Biochemist: The target is a LuxR family transcriptional regulator from the Terrabacteria group.

Target sequence: MTDEQITVIVAEDSLLVRQGIVSVLEFAADITVLDQCENVTELYDAVARRGPKVVVTDVRMPPLYSDEGIQAATDFHTTHPELGVVVLSQYAEPAYASALLADGSARRAYLLKEGVSQPGQLAAAVRTVASGGSLVDPAVVEALVRDRRKHISSPLNDLTLAERAVLDEIALGKSNSAIARSMYLSERTVEKHINSLFSKLGLGTEPDINRRVMAVLVRLRAEHD

Starting minibinder: MTEAEKQAELERIIPEFLKLFGKFMDYVNAHRSEGEEVDEDDTKEILRRFEGHRQRFREKAAQ

Here is the predicted structure of the unmutated complex.
Amino acid sequence: MTDEQITVIVAEDSLLVRQGIVSVLEFAADITVLDQCENVTELYDAVARRGPKVVVTDVRMPPLYSDEGIQAATDFHTTHPELGVVVLSQYAEPAYASALLADGSARRAYLLKEGVSQPGQLAAAVRTVASGGSLVDPAVVEALVRDRRKHISSPLNDLTLAERAVLDEIALGKSNSAIARSMYLSERTVEKHINSLFSKLGLGTEPDINRRVMAVLVRLRAEHD
Amino acid sequence: MTEAEKQAELERIIPEFLKLFGKFMDYVNAHRSEGEEVDEDDTKEILRRFEGHRQRFREKAAQ
């Protein structure tokens, strides 16, 4: 048994969802909600003013409903390194989970939002990140594993950033000279990138195969999967 | 009220709230899928029920 309180700020723009989250946390005797926020600006301010041990935040909040909770967690890694962050997401989206964990998994949790109505799940995540651990919803773990396998087997994995940018330009139907102008490169450099990406995609020198068309098809297939 | 009776009541309040919250999340998601706002009267009723459960919990936890 502990007398120490885990202090929490909750950031969620929906009044009803926010009050539900707060209520679930208040059922835990060792958790105290210090403040509530409707947007990411209020979250930054509340963290600075109140010094909580943990933030529970939605991924998408005003102003853009994009990834404000993820960006805040990233910023807090620098400005408040002891702060635990629990991110709530509506979907098991591996890109958000990967971004949250990019600087290390310590003091970070990623849960599905509908899972907060499961007995004890949210409180367990709060306690885990407060103590330096991490916790990821099993559905999100499965999505991350599936995404890693797909990424490992993707023929695009071996392309450099420059090669990928050239491939993107090819997919827009641009000539080598147009690509060179668009990317501020010489045509020679563009040809070098093209030959390298063809090699990495396994598009050799087959005489009756248009490698340019095949590279675009490989790109489309990988993105569709 | 005995400690056992107090604990049993707390154990009833929490699942009742979680069930209500789960149903509320389903309702909100259905309205967002259709591009609709949650009705103001429904919002007031849900908040009243949330506060009712929170108040029962606080009273029993303090006894």

Structural biologist: All structures and outcomes here are computed predictions, so real binding may differ.

Biochemist: What does F24T do in the binder's first helix?

Structural biologist: It gives a large predicted gain and becomes the reference, the design we build on and compare against. Phe24 touches target Leu16 and Val17, while threonine keeps only Leu16. Binder Phe21 now reaches target Val17 and Ile21, and binder Met25 shifts to target Val116, so removing bulk may let the helix settle better.

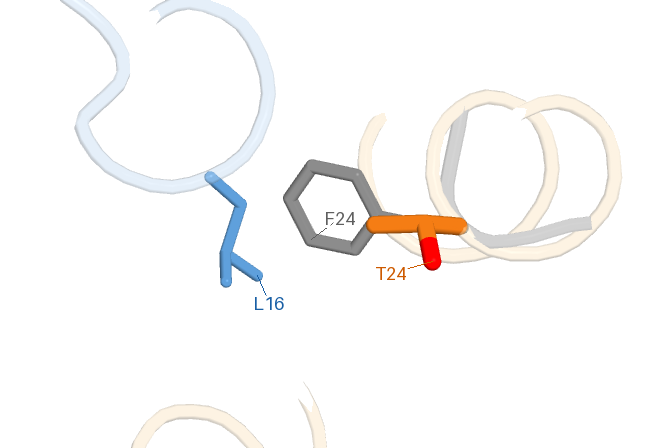
F24T beside target Leu16, with the old binder overlaid on the new pose, the old side chain gray, the new orange and the target blue. Only one of the repeated predictions is pictured each time, with dashes for its possible hydrogen bonds; the discussion ignores those that don't recur across predictions.

Biochemist: How about F50Y with R58H in the second helix?

Structural biologist: Predicted binding is about the same. Tyrosine keeps the ring's contacts with target Gln19 and Gly20 and hydrogen-bonds to the Leu16 backbone, but histidine loses the salt bridge to target Glu26. The effects may cancel, or both may be small. Neither substitution is kept.

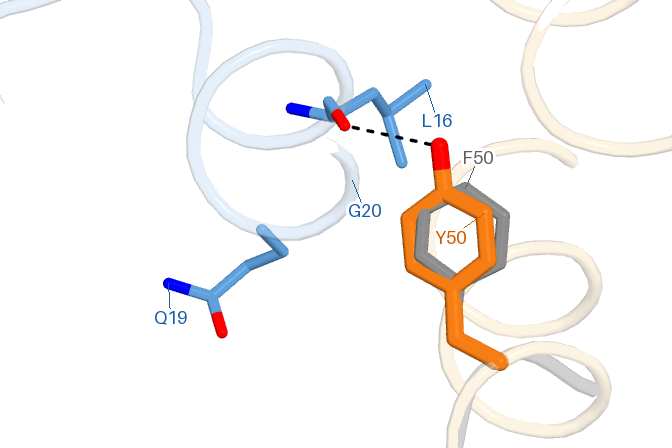
F50Y with target Leu16, Gln19 and Gly20.

Biochemist: And I14V in the first helix?

Structural biologist: The prediction hardly moves, so the reference stands. Both side chains rest against target Phe27, suggesting that isoleucine's extra carbon is dispensable.

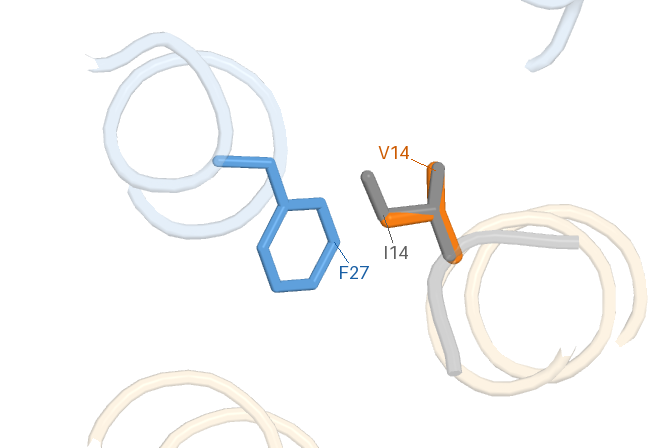
I14V beside target Phe27.

Biochemist: What about I14A together with R58G?

Structural biologist: That is a much poorer predicted binder. Alanine still touches target Phe27, but glycine gives up the Glu26 salt bridge, and binder Arg54 stops packing against target Ser23. The histidine design tolerates losing that bridge, so I suspect glycine's flexibility in a helix, alanine's small surface, or both.

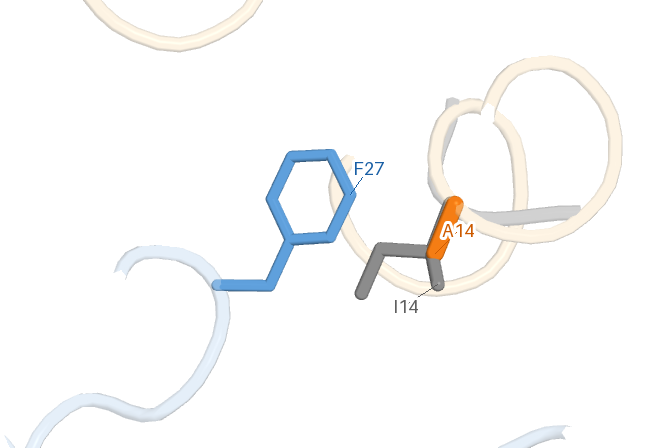
I14A beside target Phe27.

Biochemist: Suppose I14M comes with L47V?

Structural biologist: The predicted loss is large. Methionine maintains contact with target Phe27. On the binder's second helix, Leu47 spans target Leu15, Leu16 and Gln19, whereas valine reaches only Leu15. Binder Phe21 also loses target Val17. Valine's shorter reach is a plausible cause, though methionine may contribute.

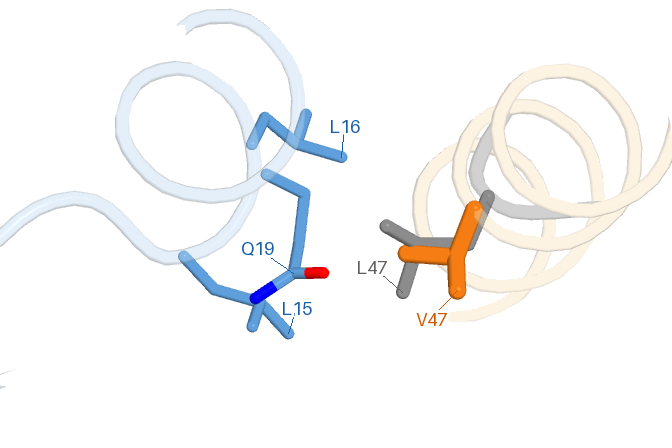
L47V with target Leu15, Leu16 and Gln19.

Biochemist: What happens with F50P alone?

Structural biologist: It brings a large predicted loss. Phe50 lies against target Gln19 and Gly20, where glycine leaves room for a ring, but with proline the binder cannot be placed reliably. Proline removes that ring and probably disrupts the second helix.

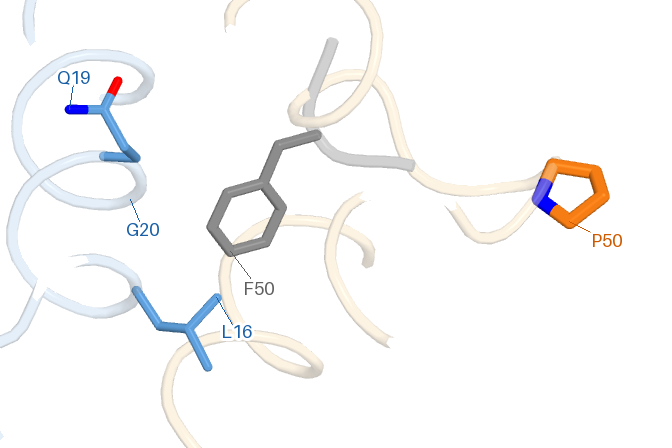
F50P overlaid on the reference pose, with target Leu16, Gln19 and Gly20.

Biochemist: How do L18D and T43W fare?

Structural biologist: They make a far poorer predicted binder, with an uncertain placement. In the reference, first-helix Leu18 meets target Ser117 and Pro119, and second-helix Thr43 meets target Leu16. Aspartate might bury a charge and tryptophan might crowd the interface, but their effects cannot be separated.

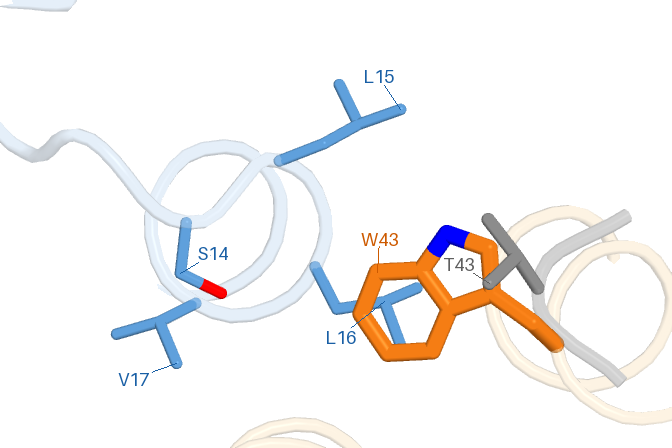
T43W overlaid on the reference pose, with target Ser14, Leu15, Leu16 and Val17.

Biochemist: And F21K with R32L, both in the first helix?

Structural biologist: A large predicted loss follows, with no dependable binding arrangement. Phe21 sits among target Val17, Gly20, Ile21, Val24, Val116 and Ser117, a mostly nonpolar patch that should suit a charged lysine badly. Replacing Arg32 also removes a salt bridge to target Asp13, so either could be responsible.

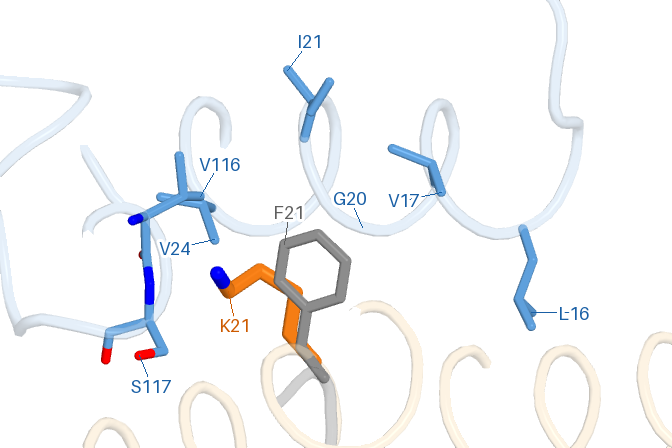
F21K with target Leu16, Val17, Gly20, Ile21, Val24, Val116 and Ser117.

Biochemist: What does S33Y do?

Structural biologist: It leaves predicted binding essentially unchanged and is not kept. Ser33, on the binder's first helix, only grazes target Tyr184, and the larger tyrosine finds no lasting partner.

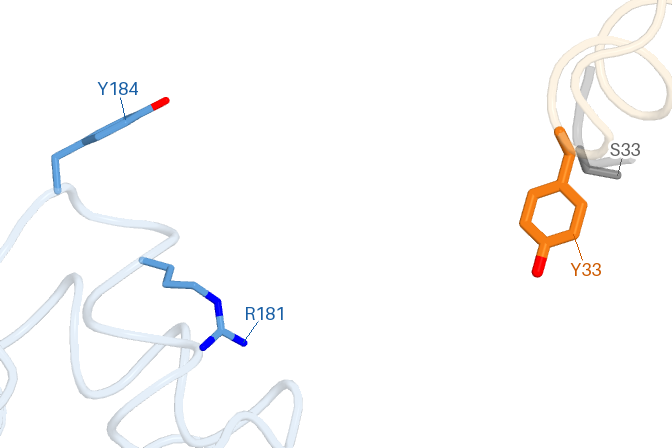
S33Y with target Arg181 and Tyr184.

Biochemist: How about N29Y plus F50N?

Structural biologist: This design is a much poorer predicted binder. First-helix Asn29 only brushes the target, while tyrosine lies against target Gln90, Lys113 and Tyr184 and hydrogen-bonds to that lysine. However, binder position 50 loses its contacts, and binder Arg54 loses its hydrogen bond to target Ser23. Removing the Phe50 ring probably outweighs the additions.

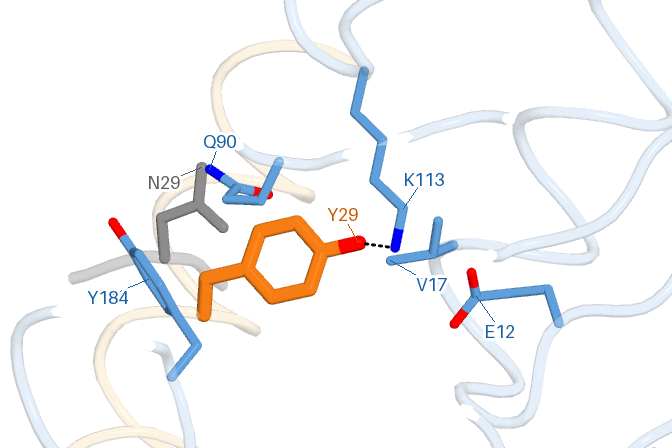
N29Y with target Glu12, Val17, Gln90, Lys113 and Tyr184.

Biochemist: What about I14P?

Structural biologist: There is no clear predicted gain or loss, and the reference stays. Proline still touches target Phe27. Binder Phe17 loses target Val24, while binder Glu9 gains a salt bridge to target Arg127 but approaches the similarly charged Asp30. These shifts may balance out.

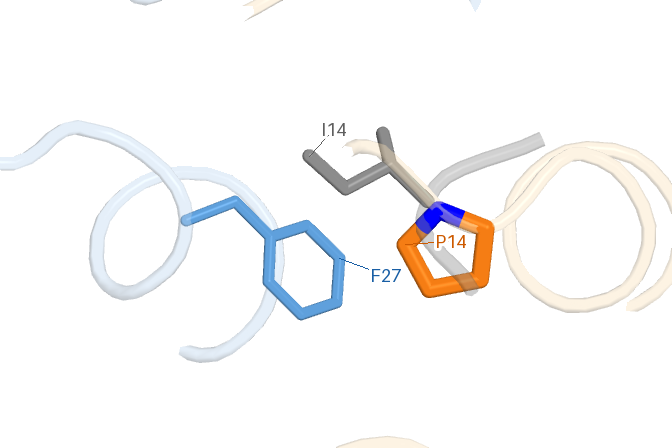
I14P beside target Phe27.

Biochemist: And H53Y with K60V in the second helix?

Structural biologist: Together they give a predicted gain, and both enter the reference. Neither original residue holds the target steadily. Tyrosine just skims target Phe27 and valine makes no stable contact, although binder Arg54 gains a hydrogen bond to target Gln19. The effect may be indirect, and the contacts don't show which substitution matters.

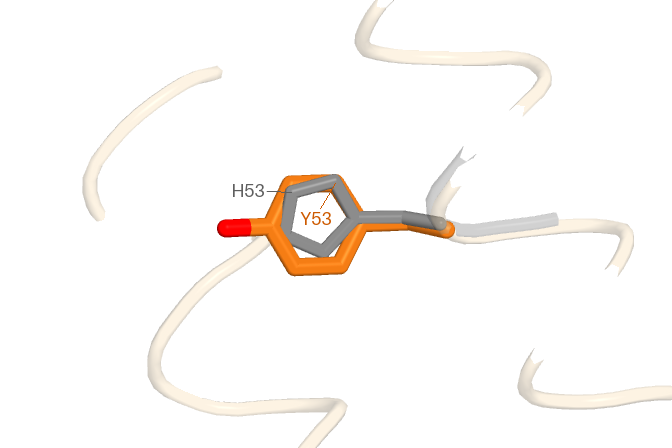
H53Y, with no target residue near enough to be drawn.

Biochemist: What if I14V is paired with D39P?

Structural biologist: That is a better predicted binder and becomes the reference. Valine keeps target Phe27. Position 39, in the binder's connecting loop, has no steady contact before or after, but neighboring Val38 now reaches target Leu16. Since I14V alone is neutral in the earlier reference, proline may be helping by shaping the loop.

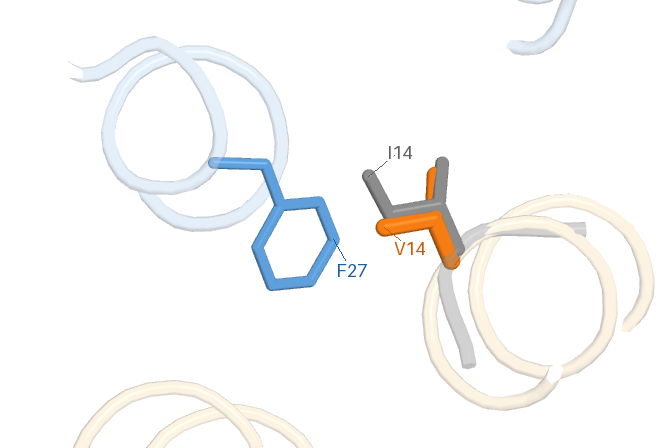
I14V in this design, beside target Phe27.

Biochemist: How do V28F and L47Q compare?

Structural biologist: They produce a large predicted loss. First-helix Val28 touches target Leu16 and Val17, but phenylalanine keeps only Leu16, and polar Gln47 lets go of target Leu15. Binder Arg32 also loses its salt bridge, and binder Val38 its contact. Added bulk, added polarity or both may spoil the fit to this nonpolar stretch.

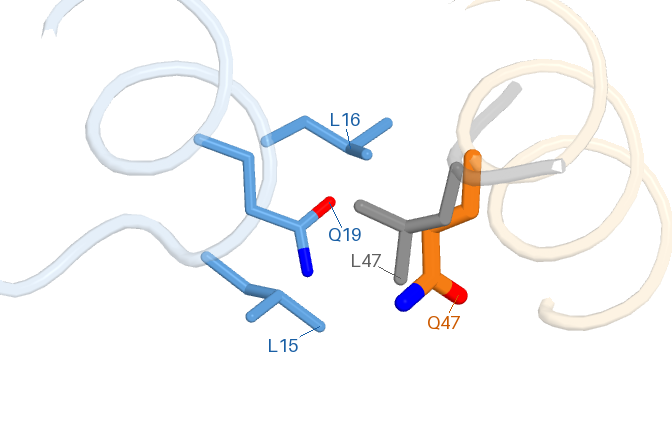
L47Q with target Leu15, Leu16 and Gln19.

Biochemist: What about L18S with I46L?

Structural biologist: Predicted binding stays level, so neither is carried forward. Serine keeps target Pro119 and trades packing against Ser117 for a hydrogen bond to its backbone, which may compensate for the smaller side chain. In the second helix, leucine covers target Leu16 as isoleucine does.

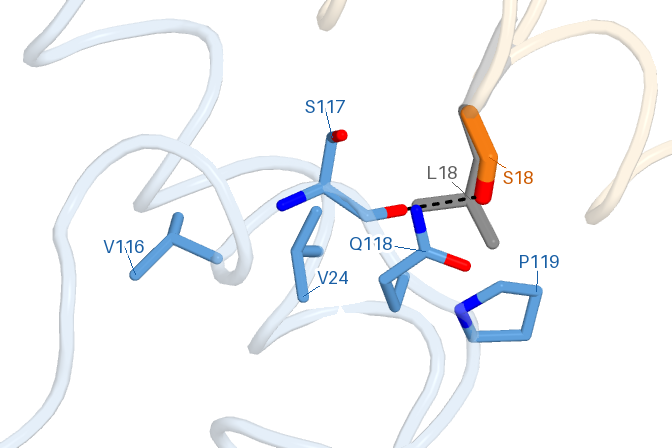
L18S with target Val24, Val116, Ser117, Gln118 and Pro119.

Biochemist: And V28Y with T43F?

Structural biologist: The result is a far poorer predicted binder. Tyrosine keeps target Val17 but exchanges Leu16 for Ser14, while phenylalanine adds target Leu15 to Leu16. Elsewhere, binder Phe21, Met25 and Arg32 lose target Val17, Val116 and Asp13, respectively. The new rings may wedge the first helix out of position.

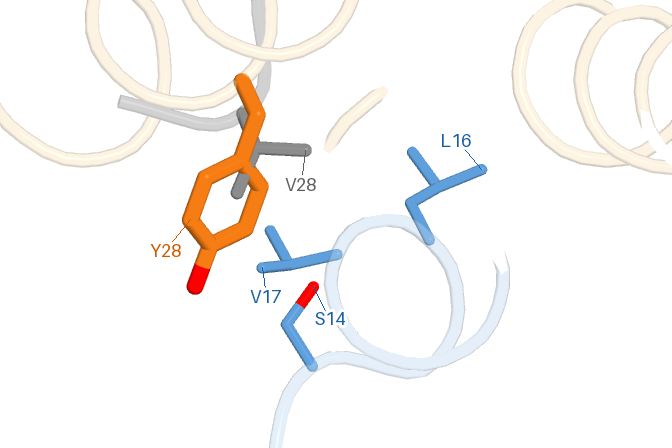
V28Y with target Ser14, Leu16 and Val17.

Biochemist: Which design ranks highest overall?

Structural biologist: The one carrying I14V, F24T, D39P, H53Y and K60V, a much better predicted binder than the start, with a confidently modelled interface.

Its sequence: MTEAEKQAELERIVPEFLKLFGKTMDYVNAHRSEGEEVPEDDTKEILRRFEGYRQRFREVAAQ

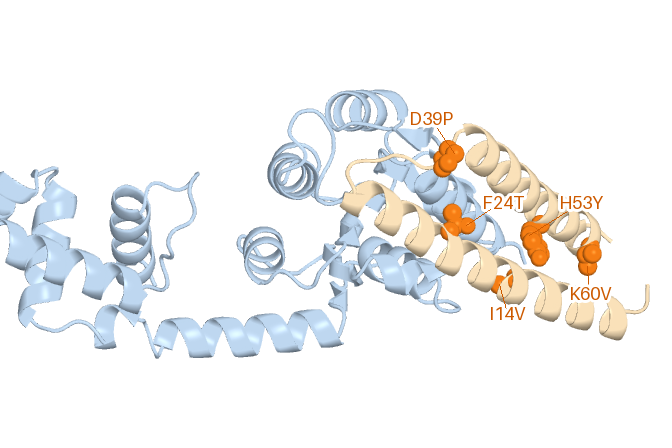
The whole final complex, with the target pale blue, the binder pale orange and side chains that differ from the start as orange spheres.

Biochemist: So what does this target want from a binder?

Structural biologist: The predictions favor a closely fitted nonpolar face. Binder Phe21 fills the patch around target Ile21 and Val116, and phenylalanine or tyrosine at binder position 50 covers target Gly20. Around target Leu16, modest side chains fare best: binder Thr24, Val28 and Thr43, alongside Leu47 and either isoleucine or leucine at 46. Threonine at 24 is the clearest single preference.

Target Phe27 meets binder Phe17, Phe57 and position 14, which accepts isoleucine, valine or proline. At the edges, binder Arg32 pairs with target Asp13, and binder Arg54 and Arg58 with target Glu26. Binder Pro39, Tyr53 and Val60 accompany predicted gains despite little direct contact.

The predictions disfavor phenylalanine at 24 and proline at 50. Judging only from paired substitutions, they also argue against charge at 18 or 21, large rings at 28 or 43, shorter or polar residues at 47, asparagine at 50 and glycine at 58.